# Nanobody mutations at a helical site on a PIN domain protein

A surface that mixes exposed leucines with charged side chains asks two things of a binder: it must cover the nonpolar patch, and it must leave the surrounding charges with water or a suitable partner. The target here, a PIN domain-containing protein from the TACK group of archaea, presents such a surface, built mostly from helices. All structures and effects on binding described below are predictions, and none has been measured.

Target sequence: MSLILIDTNVFLELLLGRKRAEECERLLDLVSKGEIEAVVTHFSVHALEAILKDSEALILLLRNIQYSSGLYVYSTDLTEEEAIAIVSQKMGRDFDDSLQYYVAKKLGAECIVSFDKHFDGLDIPRVEPKHILERTRKR

Starting nanobody (VHH): EVQLVESGGGLVQPGRSLTLSCAASGFTISSYIMGWYRQAPGKQRELVAAIGGSLTYYADSVKGRFTISRDNAKNSIYLQMNSLRPEDTALYYCAASLLFSTDRYWGQGTQVTVSS

Predicted structure:
């Protein structure tokens, strides 16, 4: 199974119990068991902290990331972030989206799993958790 | 060994209150999503309330009447059930899961009966 990058909003959908929480839970279950290999950026982890404003929820999240055998955290360094900012400026894309795309390209991810349609039209496909679940369904 | 032990069920009249307790052992509840489910005769088990960190969820049918809480020091969760109705009659189960897991650990259940 090829590597996927999981965008911030997939985790947020689950944590806040939104409409698509179930498909996010099912995807992250496969990742946690090592059946799917996935990367989340440290940038996404920090963004979740800022959105949640709840240290206990963040602790829960961080522990479960650490427990997950198929989930890897990638941290960009300053040299990478300078390059991302230059590309973001040239392409007229949001820095946050550009960072996620950069990491997906660098690590050879086959897709970006996100509900954010701003990732459409890149040379890496954007998919939603249900699309991953459909292709991994087996007998 | 993971165990969840519910208590506090009983027979009560409509409009009264009950508090359910669930004591966990074999794991630390602060790392888990904890929840209460219920199953009425002839119906499927349904989620009633859940708590992860300080985030809570309630089924629409119990919002404003039920409150889930946790006590990490006692490794326990509680369900405060106010303004009980006959349709709340069910076997109530404590459940635990990791955030990124569809697997649930279940208790054996405690019966709540709301009847005149």
């Amino acid at each position: 199974m090829s590597l996927i990058l999981i965008d911030t909003n997939v985790f947020l959908e689950l944590l806040l119990g939104r409409k698509r929480a179930e498909e996010c839970e099912r995807l992250l279950d496969l990742v946690s068991k090592g059946e799917i290999e996935a990367v989340v950026t440290h940038f996404s982890v920090h963004a979740l902290e800022a959105i949640l404003k709840d240290s206990e929820a963040l602790i829960l999240l961080l522990r479960n990331i650490q427990y997950s055998s198929g989930l890897y955290v990638y941290s960009t360094d300053l040299t990478e972030e300078e390059a991302i900012a230059i590309v973001s400026q040239k392409m007229g894309r949001d820095f946050d989206d550009s960072l996620q795309y950069y990491v997906a390209k660098k690590l050879g991810a086959e897709c970006i799993v996100s509900f954010d349609k701003h990732f459409d039209g890149l040379d890496i496909p954007r998919v939603e958790p249900k699309h991953i679940l459909e292709r991994t369904r087996k007998r | 060994e993971v165990q969840l032990v519910e208590s506090g069920g009983g027979l009560v009249q409509p409009g009264r209150s009950l508090t359910l307790s669930c004591a966990a052992s074999g794991f630390t509840i602060s790392s888990y999503i904890m929840g209460w489910y219920r199953q009425a005769p002839g119906k499927q088990r349904e989620l009633v309330a859940a708590i992860g960190g300080s985030l809570t969820y309630y089924a629409d049918s119990v919002k404003g009447r039920f409150t889930i809480s946790r006590d990490n020091a006692k490794n326990s969760i509680y369900l405060q059930m106010n303004s009980l109705r006959p349709e709340d009659t069910a076997l109530y189960y404590c459940a635990a899961s990791l955030l990124f897991s569809t697997d649930r650990y279940w208790g054996q259940g405690t019966q709540v009966t709301v009847s005149s």

Residues are numbered sequentially along each chain, without an antibody numbering scheme. In the starting model, the binder's CDR3 loop sets L99 and F100 against a nonpolar patch that includes target L14 and L61, while binder T102, D103 and R104 meet a charged stretch formed by target E25, R26, D29 and K33. CDR1 lies by target L60 and R63, and CDR2 by target D54 and A57. Each candidate is made from the best design so far and compared with it.

## CDR1 and CDR2 around target L60

Y32W/G52D is predicted to diminish binding sharply. Binder Y32 in CDR1 and G52 in CDR2 originally only graze target L60, and the mutant cannot be placed reliably on the target. A carboxylate beside a leucine may be costly, as may the bulk of tryptophan, but the two effects are not separated.

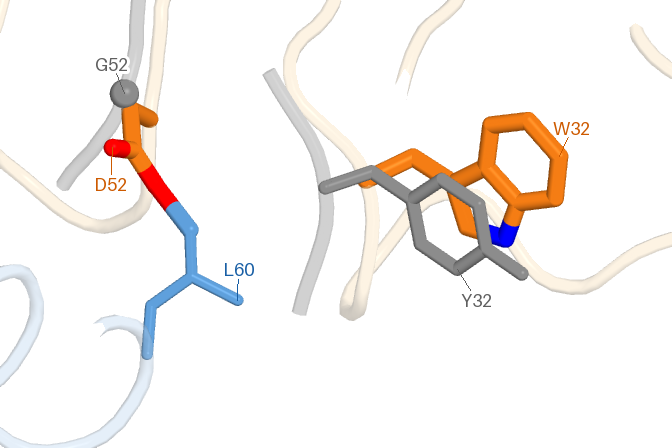
G52D and Y32W are shown near target L60, with old side chains in gray, new ones in orange and target residues in blue. Dashes in these pictures mark polar contacts in a single prediction; the text follows the consensus of the predictions, so the two can differ.

G52I alone is predicted to boost binding. Where glycine only brushes target L60, isoleucine makes light contact with target L15, A57 and L60. The wider nonpolar coverage plausibly outweighs the loss of a hydrogen bond between binder S31 and target R63. G52I is carried forward.

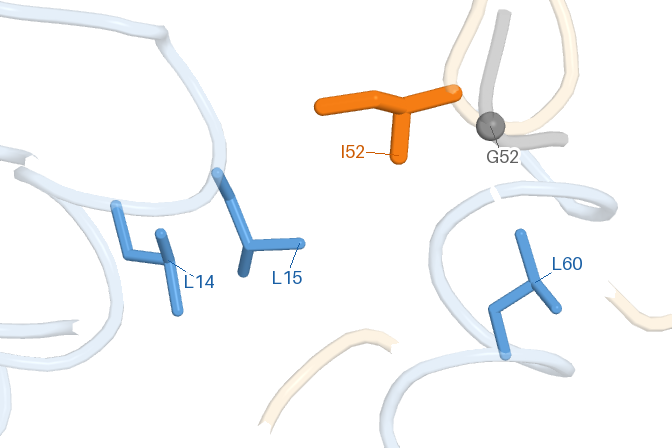
G52I is shown with target L14, L15 and L60.

## The CDR3 contacts and the CDR2 tip

R104K, in CDR3, is predicted to diminish binding. Both arginine and lysine form a salt bridge with target E25, so the contacts do not explain the difference. Arginine's broad guanidinium group may pair with the carboxylate in a better geometry, and it stays in the design.

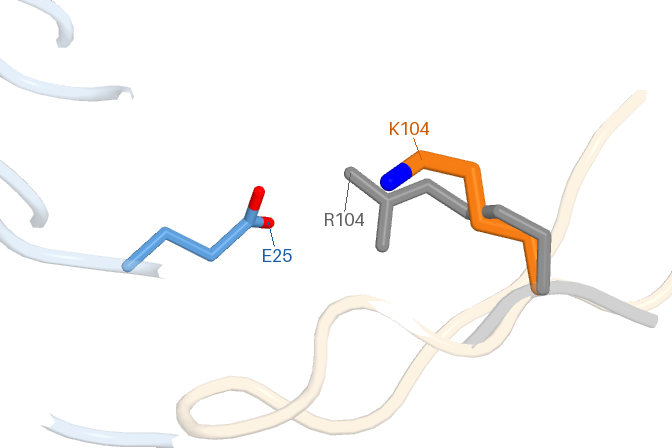
R104K is shown opposite target E25.

With S54L/F100I, binding is predicted to diminish greatly. Beforehand, binder S54 hydrogen-bonds to target D54, while binder F100 nestles among target F11, L14, L28, L61, N64 and I65 and makes backbone hydrogen bonds to target S32 and N64. The mutant has no dependable bound structure. Isoleucine probably cannot fill the space of the ring, and leucine lacks serine's hydroxyl, so either mutation could contribute.

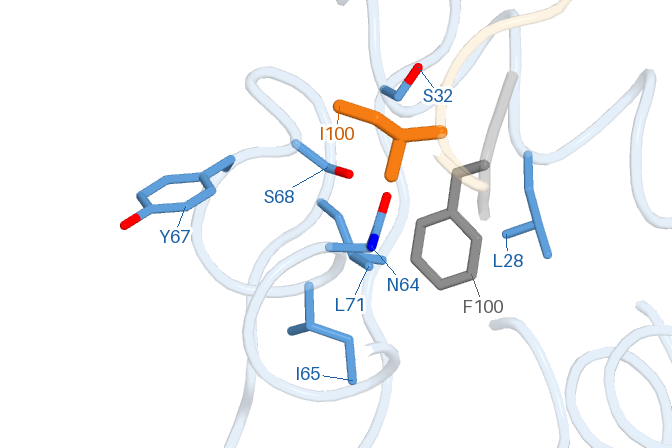
F100I is laid onto the earlier design's pose, among target L28, S32, N64, I65 and their neighbors.

L99T/T102H is predicted to diminish binding by a wide margin. Binder L99 normally rests against target L14, L15, L61 and N64, and binder T102 fits against target E25, R26 and D29, hydrogen-bonding to D29. No trustworthy placement emerges for the mutant. Threonine at 99 would offer the leucines less nonpolar surface, and histidine at 102 may fit poorly where a small side chain sat, but their shares of the loss are unknown.

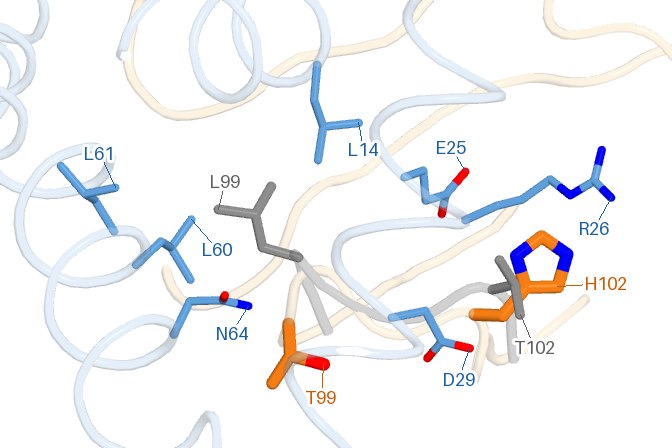
L99T and T102H are shown with target residues including L14, E25, R26, D29, L61 and N64.

For L55V/L99D, the prediction is strongly diminished binding. The mutations shorten binder L55, which lies against target A57, and put a charge where binder L99 meets the leucine cluster. The resulting complex is too uncertain to read. Stripping water from an aspartate among leucines is a likely penalty, although L55V is not tested alone.

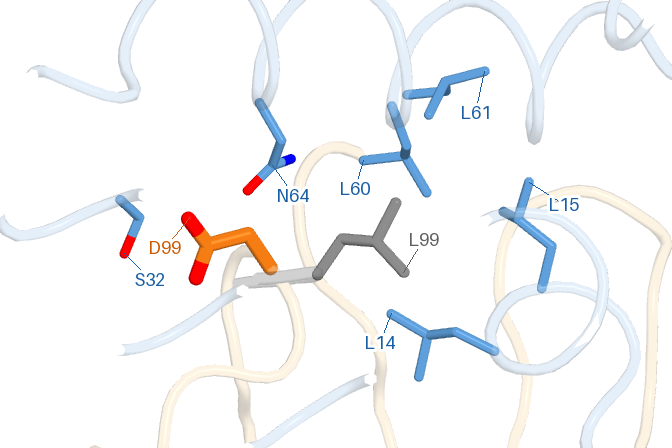
L99D is superimposed on the earlier design's pose, near target L14, L15, L60, L61 and N64.

## The CDR1 and CDR2 flank

I33V is predicted to boost binding. In the best design so far, binder I33 in CDR1 has no consistent contact with the target, whereas valine lightly touches target L60. So small a contact hardly explains the gain, though the shorter branched side chain may let the neighboring loops settle more comfortably. I33V is kept alongside G52I.

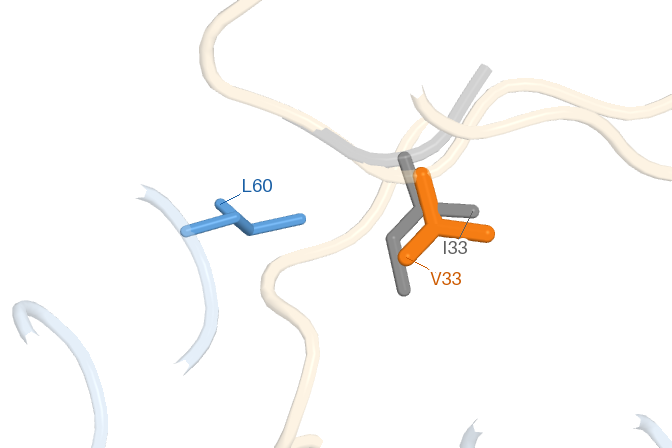
I33V is shown beside target L60.

Together, S31D/Y57N are predicted to boost binding. Binder S31 only skims target L60 and R63, but aspartate forms a salt bridge with that arginine. At binder position 57 in CDR2, asparagine lies against target G17 as tyrosine did. Binder I52 loses its packing against target A57, and binder S54 loses a hydrogen bond to target D54. The new charge pair and the smaller residue against the target loop are both possible causes of the gain, and both mutations are carried forward.

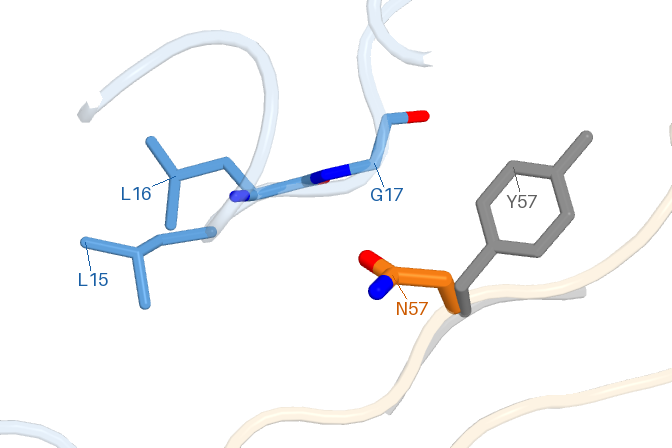
Y57N is shown with target L15, L16 and G17.

I52F/N57Y is predicted to diminish binding. Phenylalanine extends the packing of binder position 52 from target L15 to A57 and L60, and the restored tyrosine still meets target G17. Binder S54 regains its hydrogen bond, but binder L99 loses contact with target L14, and backbone hydrogen bonds disappear from binder L55 to target D54 and from binder F100 to target N64. The added aromatic bulk may gain local contact at the expense of the fit of CDR3.

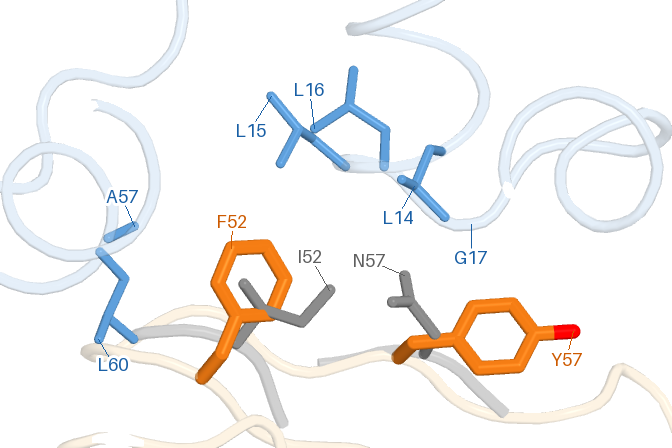
I52F and N57Y are shown with target L14, L15, L16, G17, A57 and L60.

## CDR3 on the nonpolar patch

L99W is predicted to diminish binding. Tryptophan keeps the contacts with target L14, L15 and L61 and the backbone hydrogen bond to target N64, but trades packing against N64 for target A57 and L60. Binder I52 shifts from target L15 to A57, and binder L55 loses its backbone hydrogen bond to target D54. The indole appears to suit the patch chemically while being large enough to disturb CDR2.

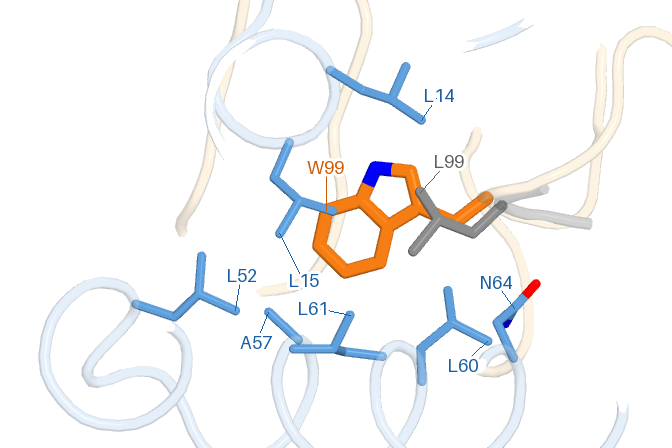
L99W is shown among target L14, L15, L52, A57, L60, L61 and N64.

L98W leaves predicted binding essentially unchanged. Binder L98 is in loose contact with target N64 and Y67, and tryptophan lies more fully against both. Binder L99 also reaches target L60, while target D54 gains a hydrogen bond from binder S54 and loses one from the backbone of binder L55. The extra contact brings no evident benefit, and leucine is retained.

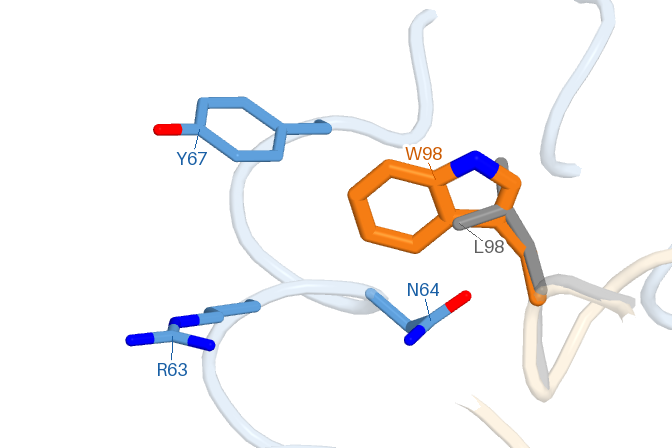
L98W is shown next to target R63, N64 and Y67.

G53D/F100Y is predicted to diminish binding severely. Binder G53 in CDR2 sits close to target D54, E56, A57 and L60, and binder F100 occupies the largely nonpolar pocket around target F11, L28 and I65. The mutant's position on the target is unresolved. Aspartate could be repelled by the two target acids, and the tyrosine hydroxyl could be buried without a partner, but neither cause is isolated.

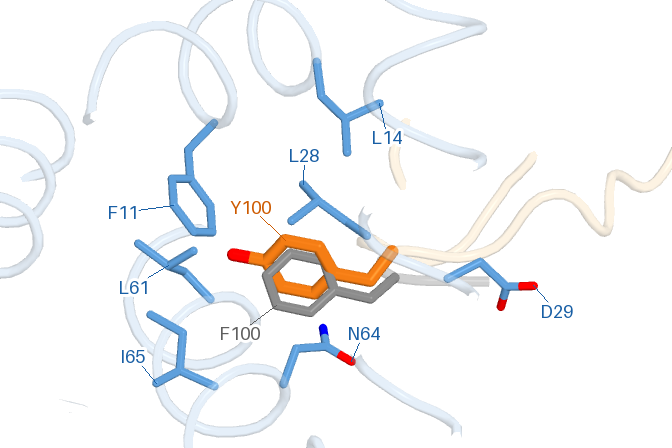
F100Y is shown with target F11, L14, L28, D29, L61, N64 and I65.

## The polar rim

R104S is predicted to diminish binding. Serine makes no lasting contact with the target, so the salt bridge to target E25 is gone. Binder I52 and L99 gain packing on target A57 and L60 respectively, and target D54 again exchanges a hydrogen bond with binder L55 for one with binder S54. Taken with R104K, this suggests that the position benefits from arginine's reach and shape as well as its charge.

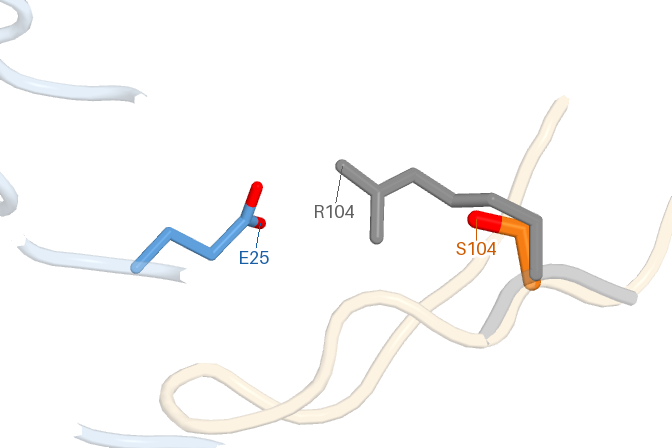
R104S is shown with target E25.

S54T/L98Y has no appreciable effect on predicted binding. Threonine at binder position 54 keeps the backbone hydrogen bond to target D54 and adds packing and a further hydrogen bond to it. Tyrosine at binder position 98 just reaches target N64 and loses leucine's light touch on target Y67. Hydrogen bonds at a rim compete with water, which may explain the lack of gain. Neither mutation is adopted.

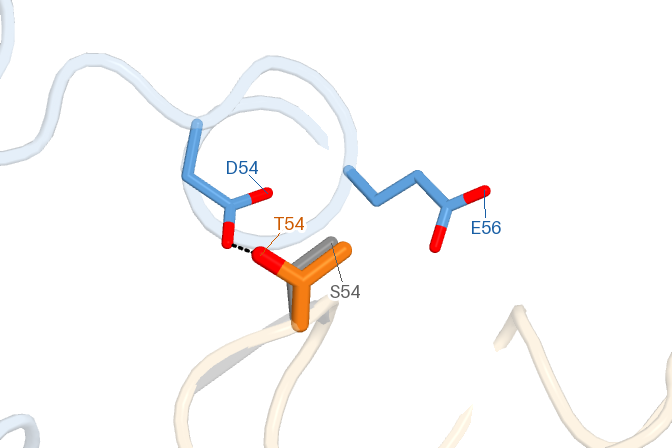
S54T is shown beside target D54 and E56.

With D31S/L98P, binding is predicted to stay about the same. Serine at binder position 31 gives up the salt bridge to target R63, and proline at 98 retains only a glancing contact with target N64. Binder L99 gains contact with target L60, and binder L55 loses its backbone hydrogen bond to target D54. Unless proline offsets a loss, the salt bridge contributes little, which cautions against crediting the earlier gain to S31D. Binder D31 and L98 remain.

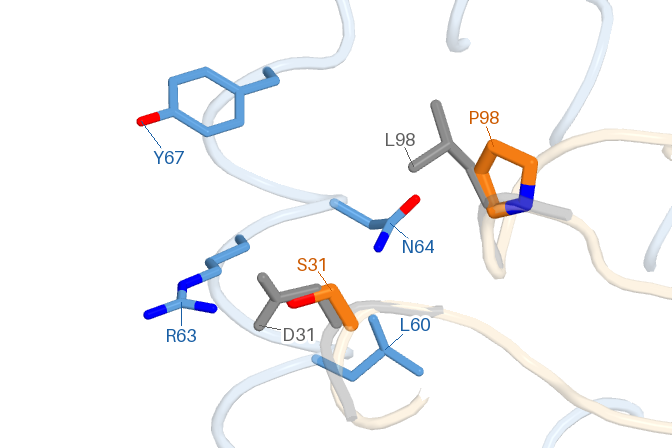
D31S and L98P are shown with target L60, R63, N64 and Y67.

S30N is predicted to neither boost nor diminish binding. Serine and asparagine at this CDR1 position both only graze target L60. Exchanging small polar residues at the edge of the site probably alters little, and the mutation is not kept.

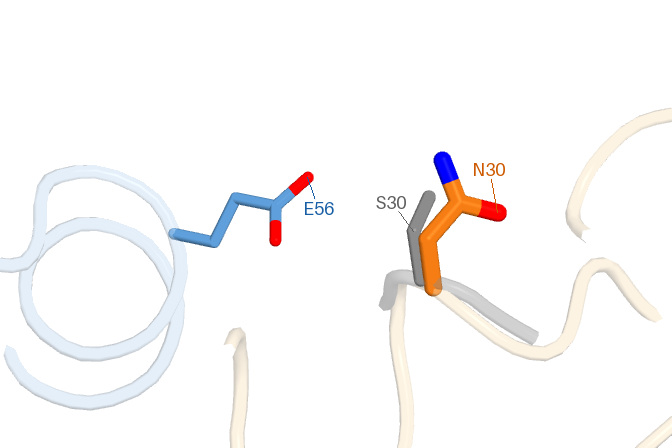
S30N is shown with target E56.

Predicted binding holds steady with T102E. Glutamate keeps the backbone hydrogen bond to target D29 and gains a salt bridge with target R26. It also loses threonine's other hydrogen bond to D29 and its contact with target E25, and brings a negative charge close to D29. The gains and losses plausibly cancel, and threonine stays.

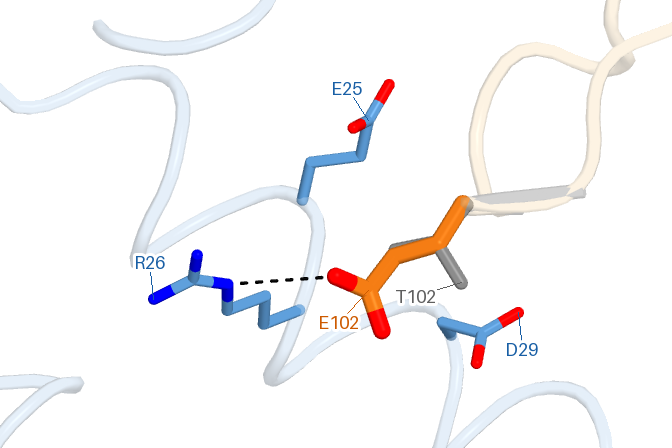
T102E is shown against target E25, R26 and D29.

Y32R makes little difference to predicted binding. Arginine, like tyrosine, has only marginal contact with target L60 and finds no charged partner on the target. This CDR1 side chain seems to contribute little directly, and the mutation is set aside.

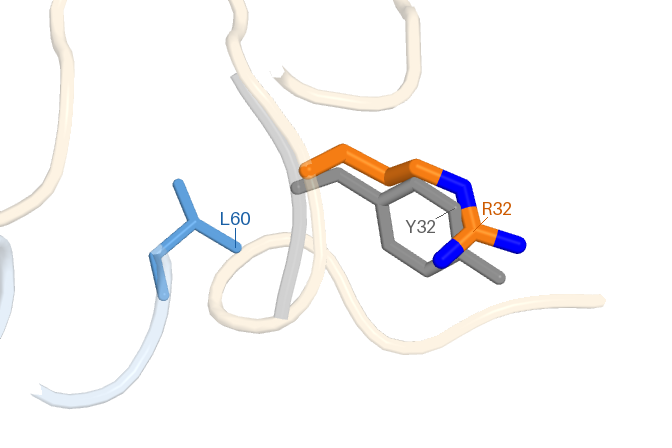
Y32R is shown near target L60.

## The whole interface

The best design overall carries S31D/I33V/G52I/Y57N, which together are predicted to boost binding greatly over the starting nanobody. Its interface is modelled with confidence and also includes a salt bridge between binder framework residue R70 and target E56.

Final sequence: EVQLVESGGGLVQPGRSLTLSCAASGFTISDYVMGWYRQAPGKQRELVAAIIGSLTNYADSVKGRFTISRDNAKNSIYLQMNSLRPEDTALYYCAASLLFSTDRYWGQGTQVTVSS

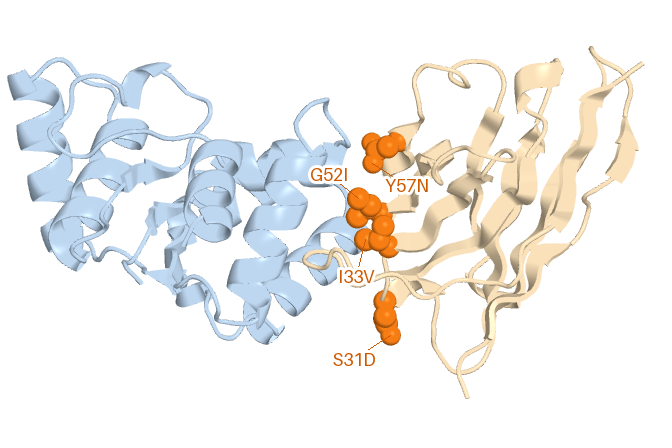
The final complex is shown with the target in pale blue, the binder in pale orange and the side chains of S31D/I33V/G52I/Y57N as orange spheres.

The predictions favor a binder anchored through CDR3, with leucine at 99 on the target's leucine cluster and phenylalanine at 100 in the adjoining pocket. Every candidate that alters either is predicted to bind less well, although only L99W is tested alone. On the charged rim, arginine at binder position 104 is preferred to lysine or serine opposite target E25, while position 102 accepts threonine or glutamate, both of which keep the backbone hydrogen bond to target D29.

The predicted gains come from CDR1 and CDR2: a medium-sized aliphatic residue at binder position 52, valine at 33, and aspartate at 31 combined with asparagine at 57. Binder positions 30 and 98 tolerate the substitutions tried without benefit. The predictions argue against extra bulk at 99 and, less directly because the mutations come in pairs, against aromatics at 52 and 57 together, polar groups in the nonpolar patch, and acids at binder positions 52 and 53. Added contact alone is a poor guide at this site, where the favored designs refine the flanking loops and leave the CDR3 anchor undisturbed.